# Substitutions in a minibinder against ATP synthase subunit delta

The target is ATP synthase subunit delta from Betaproteobacteria.

Target sequence: MAELTTVARPYGEAVFRAAVEAGSVAAFGDALFVLGATADDPQAAALLGNPKVTVTEKVAVLSAPAGALAMPVANLLTMLIESGKASLLPFIAEHFAKLQREHEGVVKATITSAMVLSDADKVGLVEALGRKYGKRVEAVVVVDAELIGGARVQIGDDVIHASVRDTLDQMKQALTA

Starting binder sequence: SEAERSLRETIVTYEELKAIFEGRGDTENAAFADRLVRKTRRVLRSGVSDSQYKPALAREFLQ

Here is the predicted structure of the unmutated complex.
């Protein structure tokens, strides 16, 4: 796992540079996301290792849902398949997504709460986080009934805790302060 | 819409691959291609937007 992430990083960086040069970061990201998801399927992995399946057929299985690929993405895909390294695709896609978020000024926040958050509460927290960090925040809410003591927000390297009492109000105030 | 066109083209490609694998006697990969057809059709029937169909496909394929 850690070895694959490390090996995938240079590929993610190279294709990200190509995406920036082409002015097409979002399109590259969408394509890589789909390629990674398809390559992660166990039956896809078996197909990719089968010598009776042609490179053209392997490329078609993975690329069909992504549509027409920009040339740098198509070249990467073919090279990974020919070298038996298509298993790197999910890790390349994840690294690309990280670079894309940094490039767009978007930060991901994970909000872990003992209680279900209303849509209005989630919007309020996302807006407060955006004001505090000066970036657009994309949030995922995880409900953890075993969480002791309220709620937690992880955003970048920061962790923000709130007490059991007035959890939502305290978190909103901590983000505003 | 772009989503509908792209999803239908994907279905055509997987159906063609299924036929190739069937003609070769590769029942395992033919079944895999058929499963991909069914997953892609599910996304098509959901009416997903042009901005969301690739993420929706990715989520479907991870299942």
């Amino acid at each position: 796992m850690a070895e694959l992430t490390t090996v995938a990083r240079p590929y993610g960086e190279a294709v990200f540079r190509a995406a920036v040069e082409a002015g097409s970061v979002a399109a590259f990201g969408d394509a890589l996301f789909v390629l990674g998801a398809t390559a992660d399927d166990p039956q896809a992995a078996a197909l990719l290792g089968n010598p009776k399946v042609t490179v053209t057929e392997k490329v078609a299985v993975l690329s069909a849902p992504a549509g027409a690929l920009a040339m740098p993405v198509a070249n990467l895909l073919t090279m990974l398949i020919e070298s038996g390294k298509a298993s790197l695709l999910p890790f390349i896609a994840e690294h690309f997504a990280k670079l894309q978020r940094e490039h767009e000024g978007v930060v991901k926040a994970t909000i872990t709460s003992a209680m279900v958050l209303s849509d209005a509460d989630k919007v309020g927290l996302v807006e407060a986080l955006g004001r505090k960090y000066g970036k657009r925040v994309e949030a995922v809410v995880v409900v953890d009934a075993e969480l002791i003591g309220g709620a937690r927000v992880q955003i970048g390297d920061d962790v923000i805790h709130a007490s059991v009492r007035d959890t939502l109000d305290q978190m909103k105030q901590a983000l505003t302060a | 819409s772009e989503a509908e066109r792209s999803l239908r083209e994907t279905i055509v490609t997987y159906e063609e691959l299924k036929a190739i694998f069937e003609g070769r006697g590769d029942t395992e990969n033919a079944a895999f291609a058929d499963r991909l057809v069914r997953k892609t059709r599910r996304v098509l029937r959901s009416g997903v937007s042009d901005s969301q169909y690739k993420p929706a496909l990715a989520r479907e394929f991870l299942q």

All structures here, and all gains or losses in binding, are computed rather than measured.

## Y to W at position 53

Problem: Should Y to W at position 53 of the binder be avoided?

Solution: No, it boosts predicted binding. Y53, in the third helix, has no stable contact with the target, whereas W53 rests against target P65. The larger aromatic ring probably reaches a proline that tyrosine cannot cover well. This design becomes the template, the basis for further substitutions until a better design replaces it.

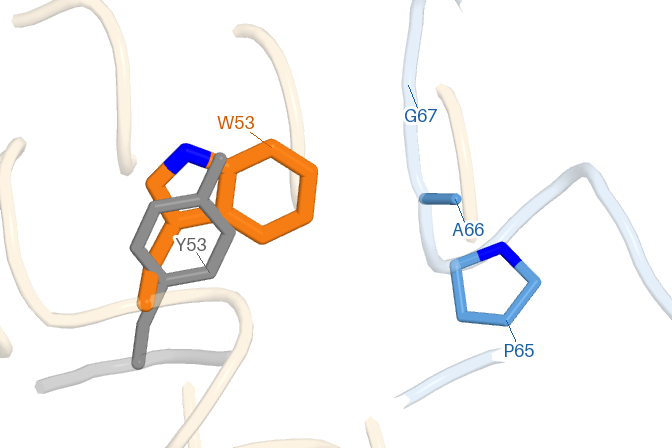
Y to W at position 53 near target P65, A66 and G67, with the old side chain gray, the new one orange and target residues blue. In every panel, a dashed line is a polar contact in that particular model; a bond that most other predictions lack is treated as absent in the text.

## R to Q at position 35

Problem: Is the interaction with the target likely to be reinforced by R to Q at position 35?

Solution: No, it is predicted to be undermined. R35, in the binder's second helix, hydrogen-bonds to target Q43, which the glutamine only grazes. The shorter side chain seems to lack the reach for that bond, and the template keeps R35.

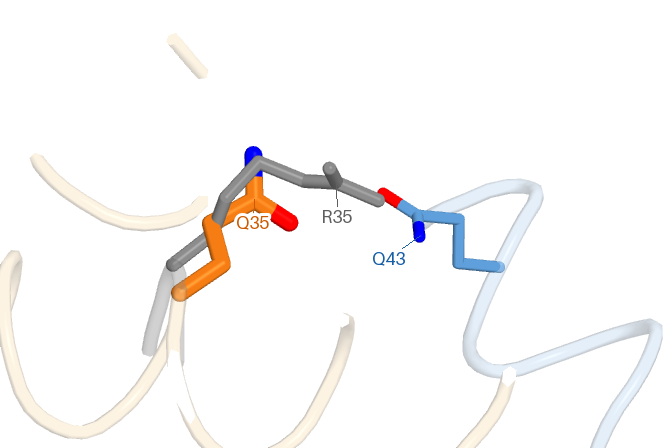
R to Q at position 35, with target Q43.

## I to N at position 20

Problem: Does I to N at position 20 compromise recognition of the target?

Solution: Yes, predicted recognition is severely compromised. Both versions of this first-helix residue merely brush target E57, so direct contacts do not explain the loss. Asparagine is more polar and less suited to a helix, and may unsettle the binder itself.

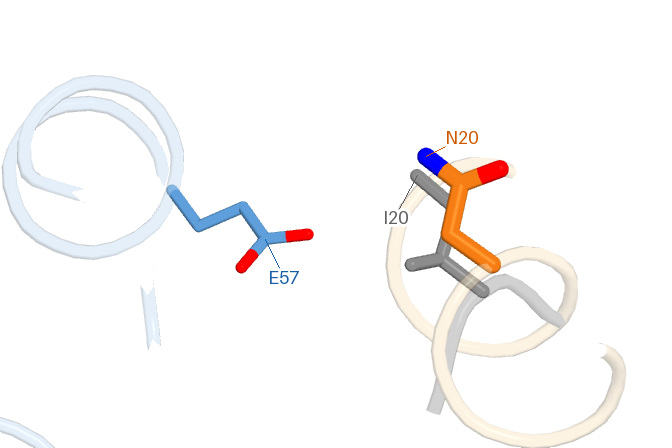
I to N at position 20, with target E57.

## L to F at position 17

Problem: Is binding to the target preserved, improved, or reduced following L to F at position 17?

Solution: Greatly reduced, in the prediction. L17, in the binder's first helix, nestles against target E57, A60 and V61. With phenylalanine, the binder cannot be placed reliably on the target. A rigid ring is plausibly too bulky for the space leucine fills.

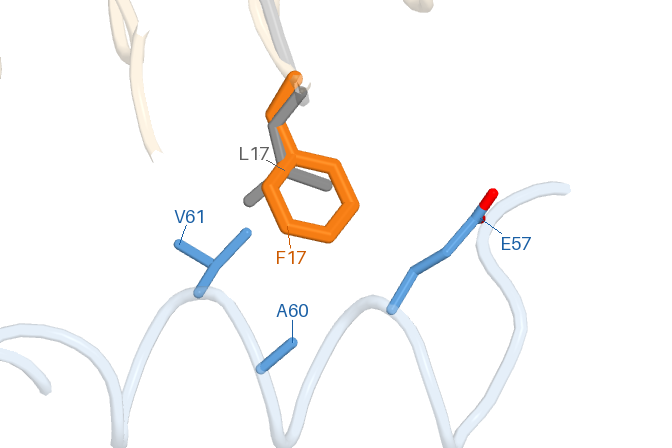
L to F at position 17, with target E57, A60 and V61.

## Y to K at position 14

Problem: Should Y to K at position 14 be avoided?

Solution: Yes, predicted binding drops sharply. The binder's Y14 lies against target V61, A64 and P65 and hydrogen-bonds to the V61 backbone. The lysine design yields no trustworthy bound structure. A flexible, charged side chain is probably a poor replacement for a ring on this nonpolar patch.

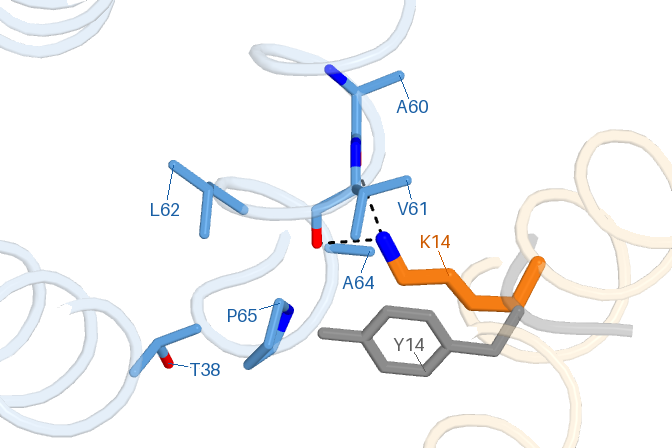
Y to K at position 14, with target residues including V61, A64 and P65.

## W to V at position 53

Problem: Is the interaction likely to be reinforced by W to V at position 53?

Solution: No, it is expected to weaken. Valine gives up the contact that tryptophan makes with target P65, and the binder's P55 and A58 lose target F33 and V34, respectively. Being hydrophobic is apparently not enough here without the size to reach the proline.

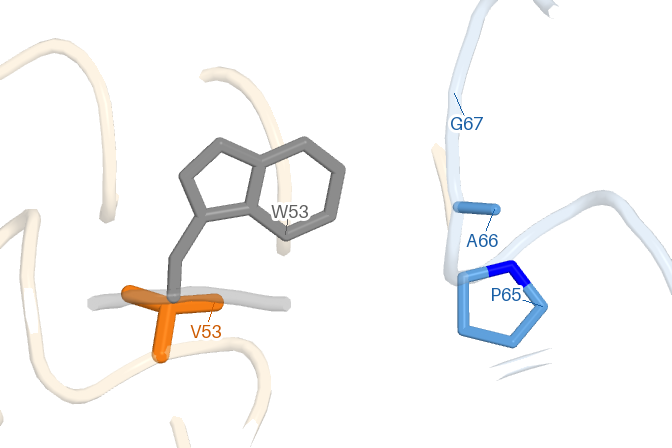
W to V at position 53, with target P65, A66 and G67.

## R to K at position 24

Problem: Does R to K at position 24 compromise recognition of the target?

Solution: Yes, modelled recognition suffers badly. Arginine and lysine both form a salt bridge from the first helix to target E57, so that pairing does not account for the result. Elsewhere, the binder's N29 loses target L47 and its P55 loses target F33, though neither loss is clearly the cause.

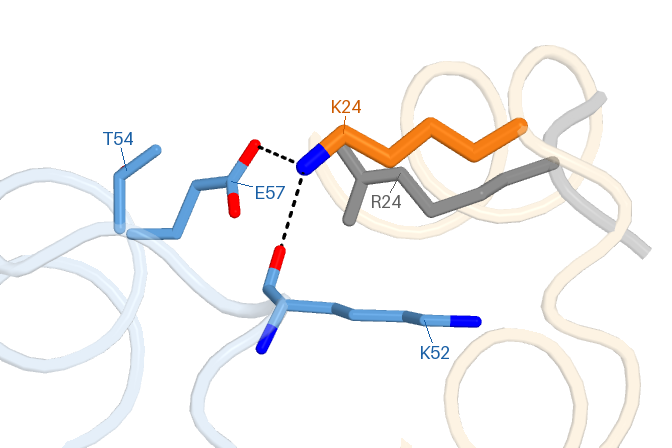
R to K at position 24, with target K52, T54 and E57.

## N to S at position 29

Problem: Is binding preserved, improved, or reduced following N to S at position 29?

Solution: Improved, as computed. N29, in the binder's second helix, leans on target L47, while serine only skims target L47, N50 and V53. The gains appear nearby: the binder's F21 adds contacts with target E57 and V61, and its R24 hydrogen-bonds to the backbone of target K52. A smaller residue may let the first helix settle closer. This design, with W53 and S29, becomes the template.

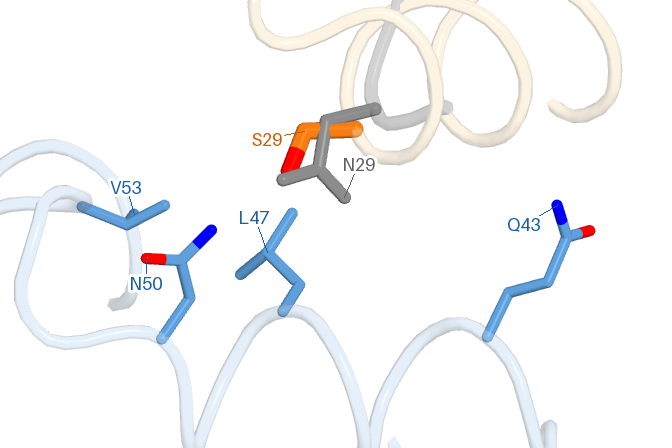
N to S at position 29, with target Q43, L47, N50 and V53.

## T to Q at position 10

Problem: Should T to Q at position 10 be avoided?

Solution: Yes, predicted binding falls steeply. T10, in the binder's first helix, hydrogen-bonds to the backbone of target A64 and fits against A64 and P65. Glutamine loses the bond and makes only glancing contact. The binder's Y14 also switches its hydrogen bond from target V61 to A64, suggesting that the longer side chain shifts the helix on the target.

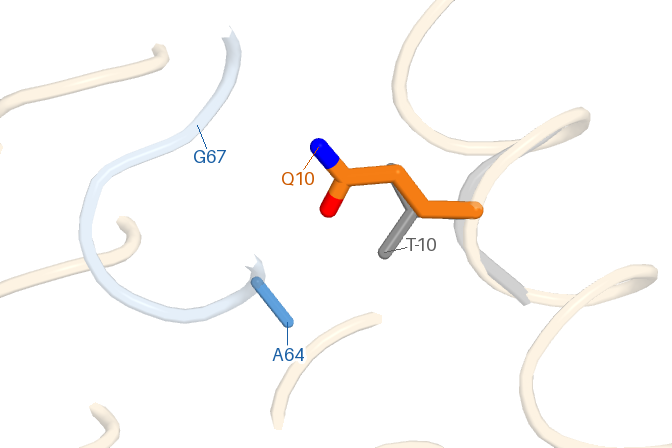
T to Q at position 10, with the old binder laid onto the new pose beside target A64 and G67.

## R to K at position 24, with S29 present

Problem: Is the interaction likely to be reinforced by R to K at position 24, now that the template carries S29?

Solution: No, it is predicted to stay about as it is. Lysine keeps both the salt bridge to target E57 and the hydrogen bond to the backbone of target K52. The same substitution is costly when the binder has N29, so its effect depends on the surrounding sequence. The template retains R24.

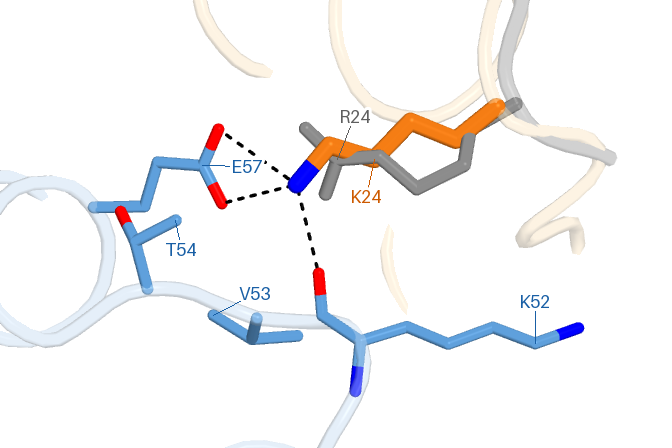
R to K at position 24, with target K52, V53, T54 and E57.

## T to M at position 13

Problem: Does T to M at position 13 compromise recognition of the target?

Solution: Yes, predicted recognition is much poorer. Either residue touches target A64, but with methionine the binder's L17, one helical turn away, loses target E57. The longer side chain may crowd this stretch, although the contacts leave the size of the loss unexplained.

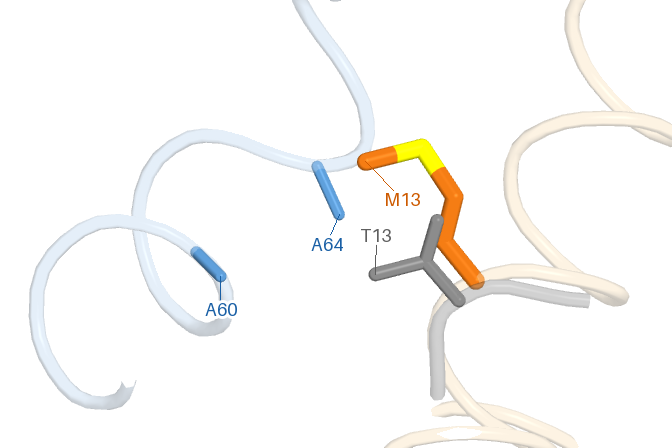
T to M at position 13, with target A60 and A64.

## K to H at position 54

Problem: Is binding preserved, improved, or reduced following K to H at position 54?

Solution: Predicted binding is strongly reduced. In the third helix, histidine keeps lysine's contacts with target D30 and A66, including the hydrogen bond to the A66 backbone, and adds target V34. The contacts thus give no clear reason. One possibility is that histidine, being mostly neutral, complements the acidic D30 less well.

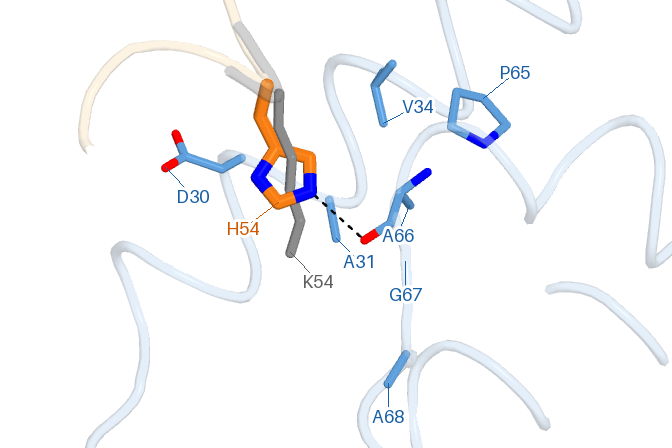
K to H at position 54, with target residues including D30, V34 and A66.

## F to Y at position 21

Problem: Should F to Y at position 21 be avoided?

Solution: Yes, computed binding drops. F21, in the binder's first helix, sits among target L47, V53, E57 and V61, and tyrosine holds on to L47 alone. The added hydroxyl is probably hard to accommodate in this largely hydrophobic site.

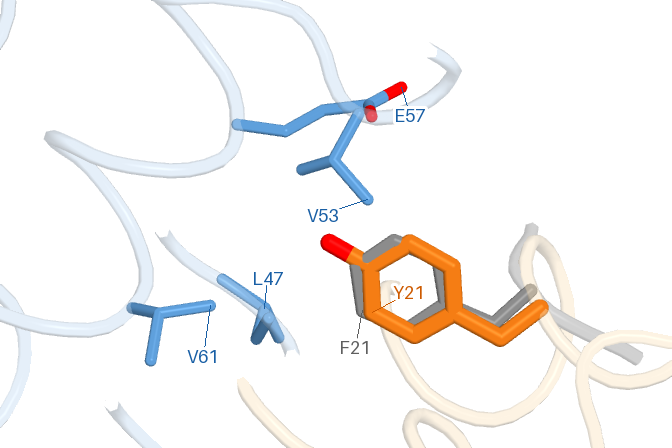
F to Y at position 21, with target L47, V53, E57 and V61.

## L to I at position 36

Problem: Is the interaction likely to be reinforced by L to I at position 36?

Solution: No, it is predicted to be heavily undermined. L36, in the binder's second helix, lightly touches target T38 and V61, while isoleucine makes no lasting contact. The binder's T10, F21 and K54 also lose target P65, V61 and D30, respectively. Branching next to the backbone may alter how the helices sit together.

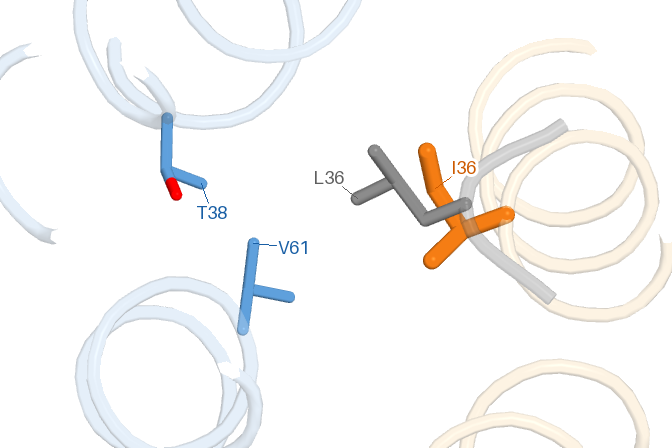
L to I at position 36, with target T38 and V61.

## F to I at position 21

Problem: Does F to I at position 21 compromise recognition of the target?

Solution: Yes, drastically, according to the prediction. Phenylalanine spans target L47, V53, E57 and V61, whereas the isoleucine design has no dependable binding geometry. Together with the tyrosine result, this suggests that the site needs a ring that is both broad and nonpolar.

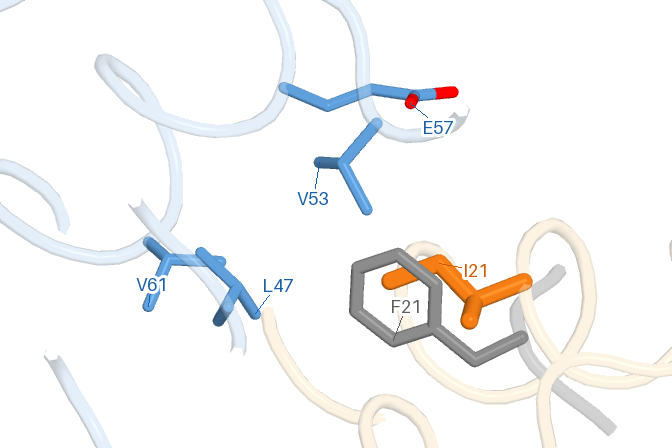
F to I at position 21, with target L47, V53, E57 and V61.

## R to L at position 24

Problem: Is binding preserved, improved, or reduced following R to L at position 24?

Solution: Reduced, by a wide predicted margin. No convincing complex emerges with leucine, whose side chain can supply neither the salt bridge to target E57 nor the hydrogen bond to the backbone of target K52. Since this template tolerates lysine, a long, positively charged side chain appears to be what matters.

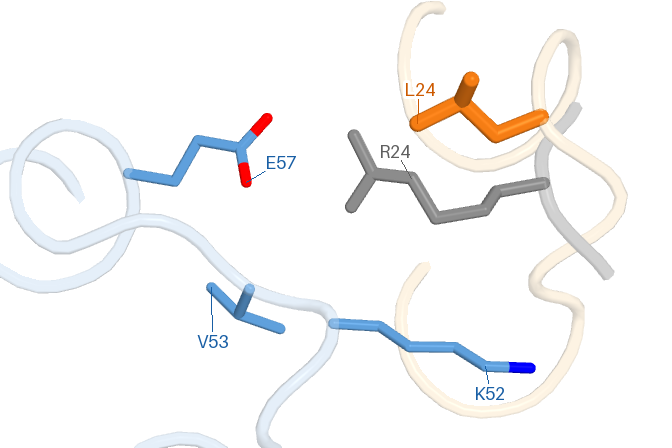
R to L at position 24, with target K52, V53 and E57.

## W to M at position 53

Problem: Should W to M at position 53 be avoided?

Solution: Yes, expected binding drops a long way. Methionine scarcely reaches target P65, and the binder's neighboring K54 loses its hold on target A66, hydrogen bond included. Of the residues tried at position 53, only tryptophan sits firmly on the proline, probably thanks to its wide, flat surface.

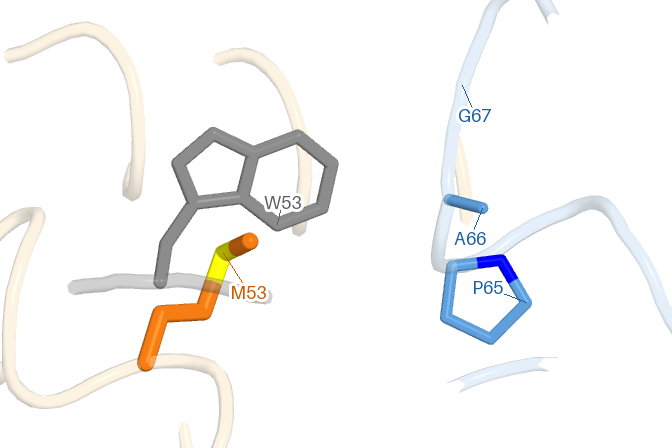
W to M at position 53, with target P65, A66 and G67.

## F to Y at position 32

Problem: Is the interaction likely to be reinforced by F to Y at position 32?

Solution: No, the modelled interaction is left much as it is. In the second helix, tyrosine keeps the contacts with target D41, Q43 and A44, adds L47 and hydrogen-bonds to D41. Among other shifts, however, the binder's R35 loses its salt bridge to that same aspartate. Gains and losses may cancel, and the template keeps F32.

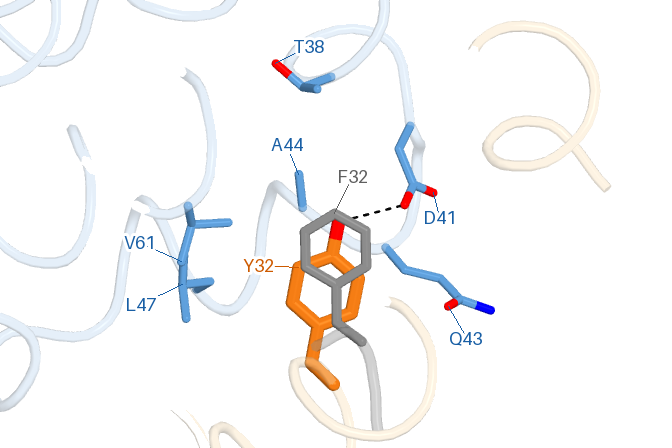
F to Y at position 32, with target residues including D41, Q43, A44 and L47.

## T to W at position 10

Problem: Does T to W at position 10 compromise recognition of the target?

Solution: Yes, predicted recognition deteriorates greatly. Threonine fits against target A64 and P65 and bonds to the A64 backbone, but with tryptophan the binder's placement becomes uncertain. As with glutamine, the likely difficulty is a side chain too large for so close an approach.

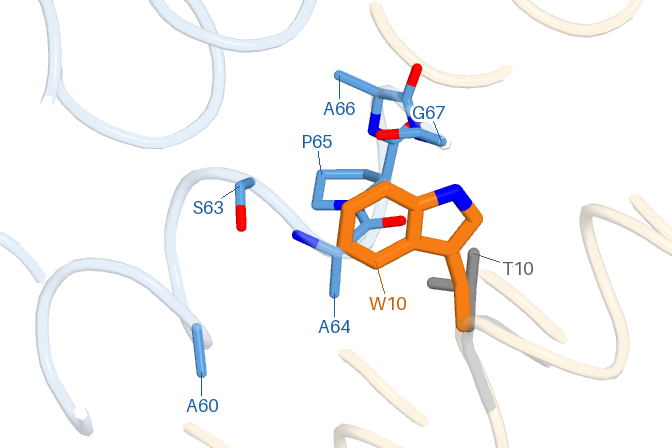
T to W at position 10, with the variant laid onto the earlier design's pose near target S63, A64 and P65.

## The best design

The best design combines Y to W at position 53 with N to S at position 29. It is predicted to bind far better than the starting binder, and its interface is modelled with confidence.

Final sequence: SEAERSLRETIVTYEELKAIFEGRGDTESAAFADRLVRKTRRVLRSGVSDSQWKPALAREFLQ

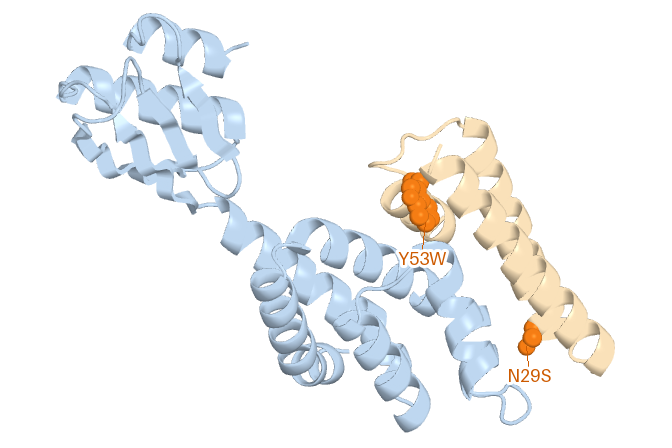
The final complex, with the target pale blue, the binder pale orange and the substituted side chains W53 and S29 as orange spheres.

## What this target wants from a binder

The predictions favor close, largely nonpolar coverage of target V61, A64 and P65. On the binder, that means small threonines at positions 10 and 13, tyrosine at 14, leucine at 17 and tryptophan at 53, with T10 and Y14 also hydrogen-bonding to the target backbone. Phenylalanine is preferred at position 21, against target L47 and V53, and serine does better than asparagine at 29. The binder's L57, A58, F61 and L62 extend the nonpolar surface, although no substitution tests them.

Around this core, the predictions favor positive side chains facing the target's acids: binder R24 with target E57, R35 with D41, and K54 near D30. Lysine serves at position 24 alongside S29 but not N29, and position 32 accepts phenylalanine or tyrosine.

They disfavor larger residues at binder positions 10, 13 and 17, loss of the ring at 14, 21 or 53, a hydroxyl at 21, and loss of positive charge at 24, 35 or 54. They also favor keeping the binder's I20 and L36, which hardly meet the target yet are costly to replace in the designs tried.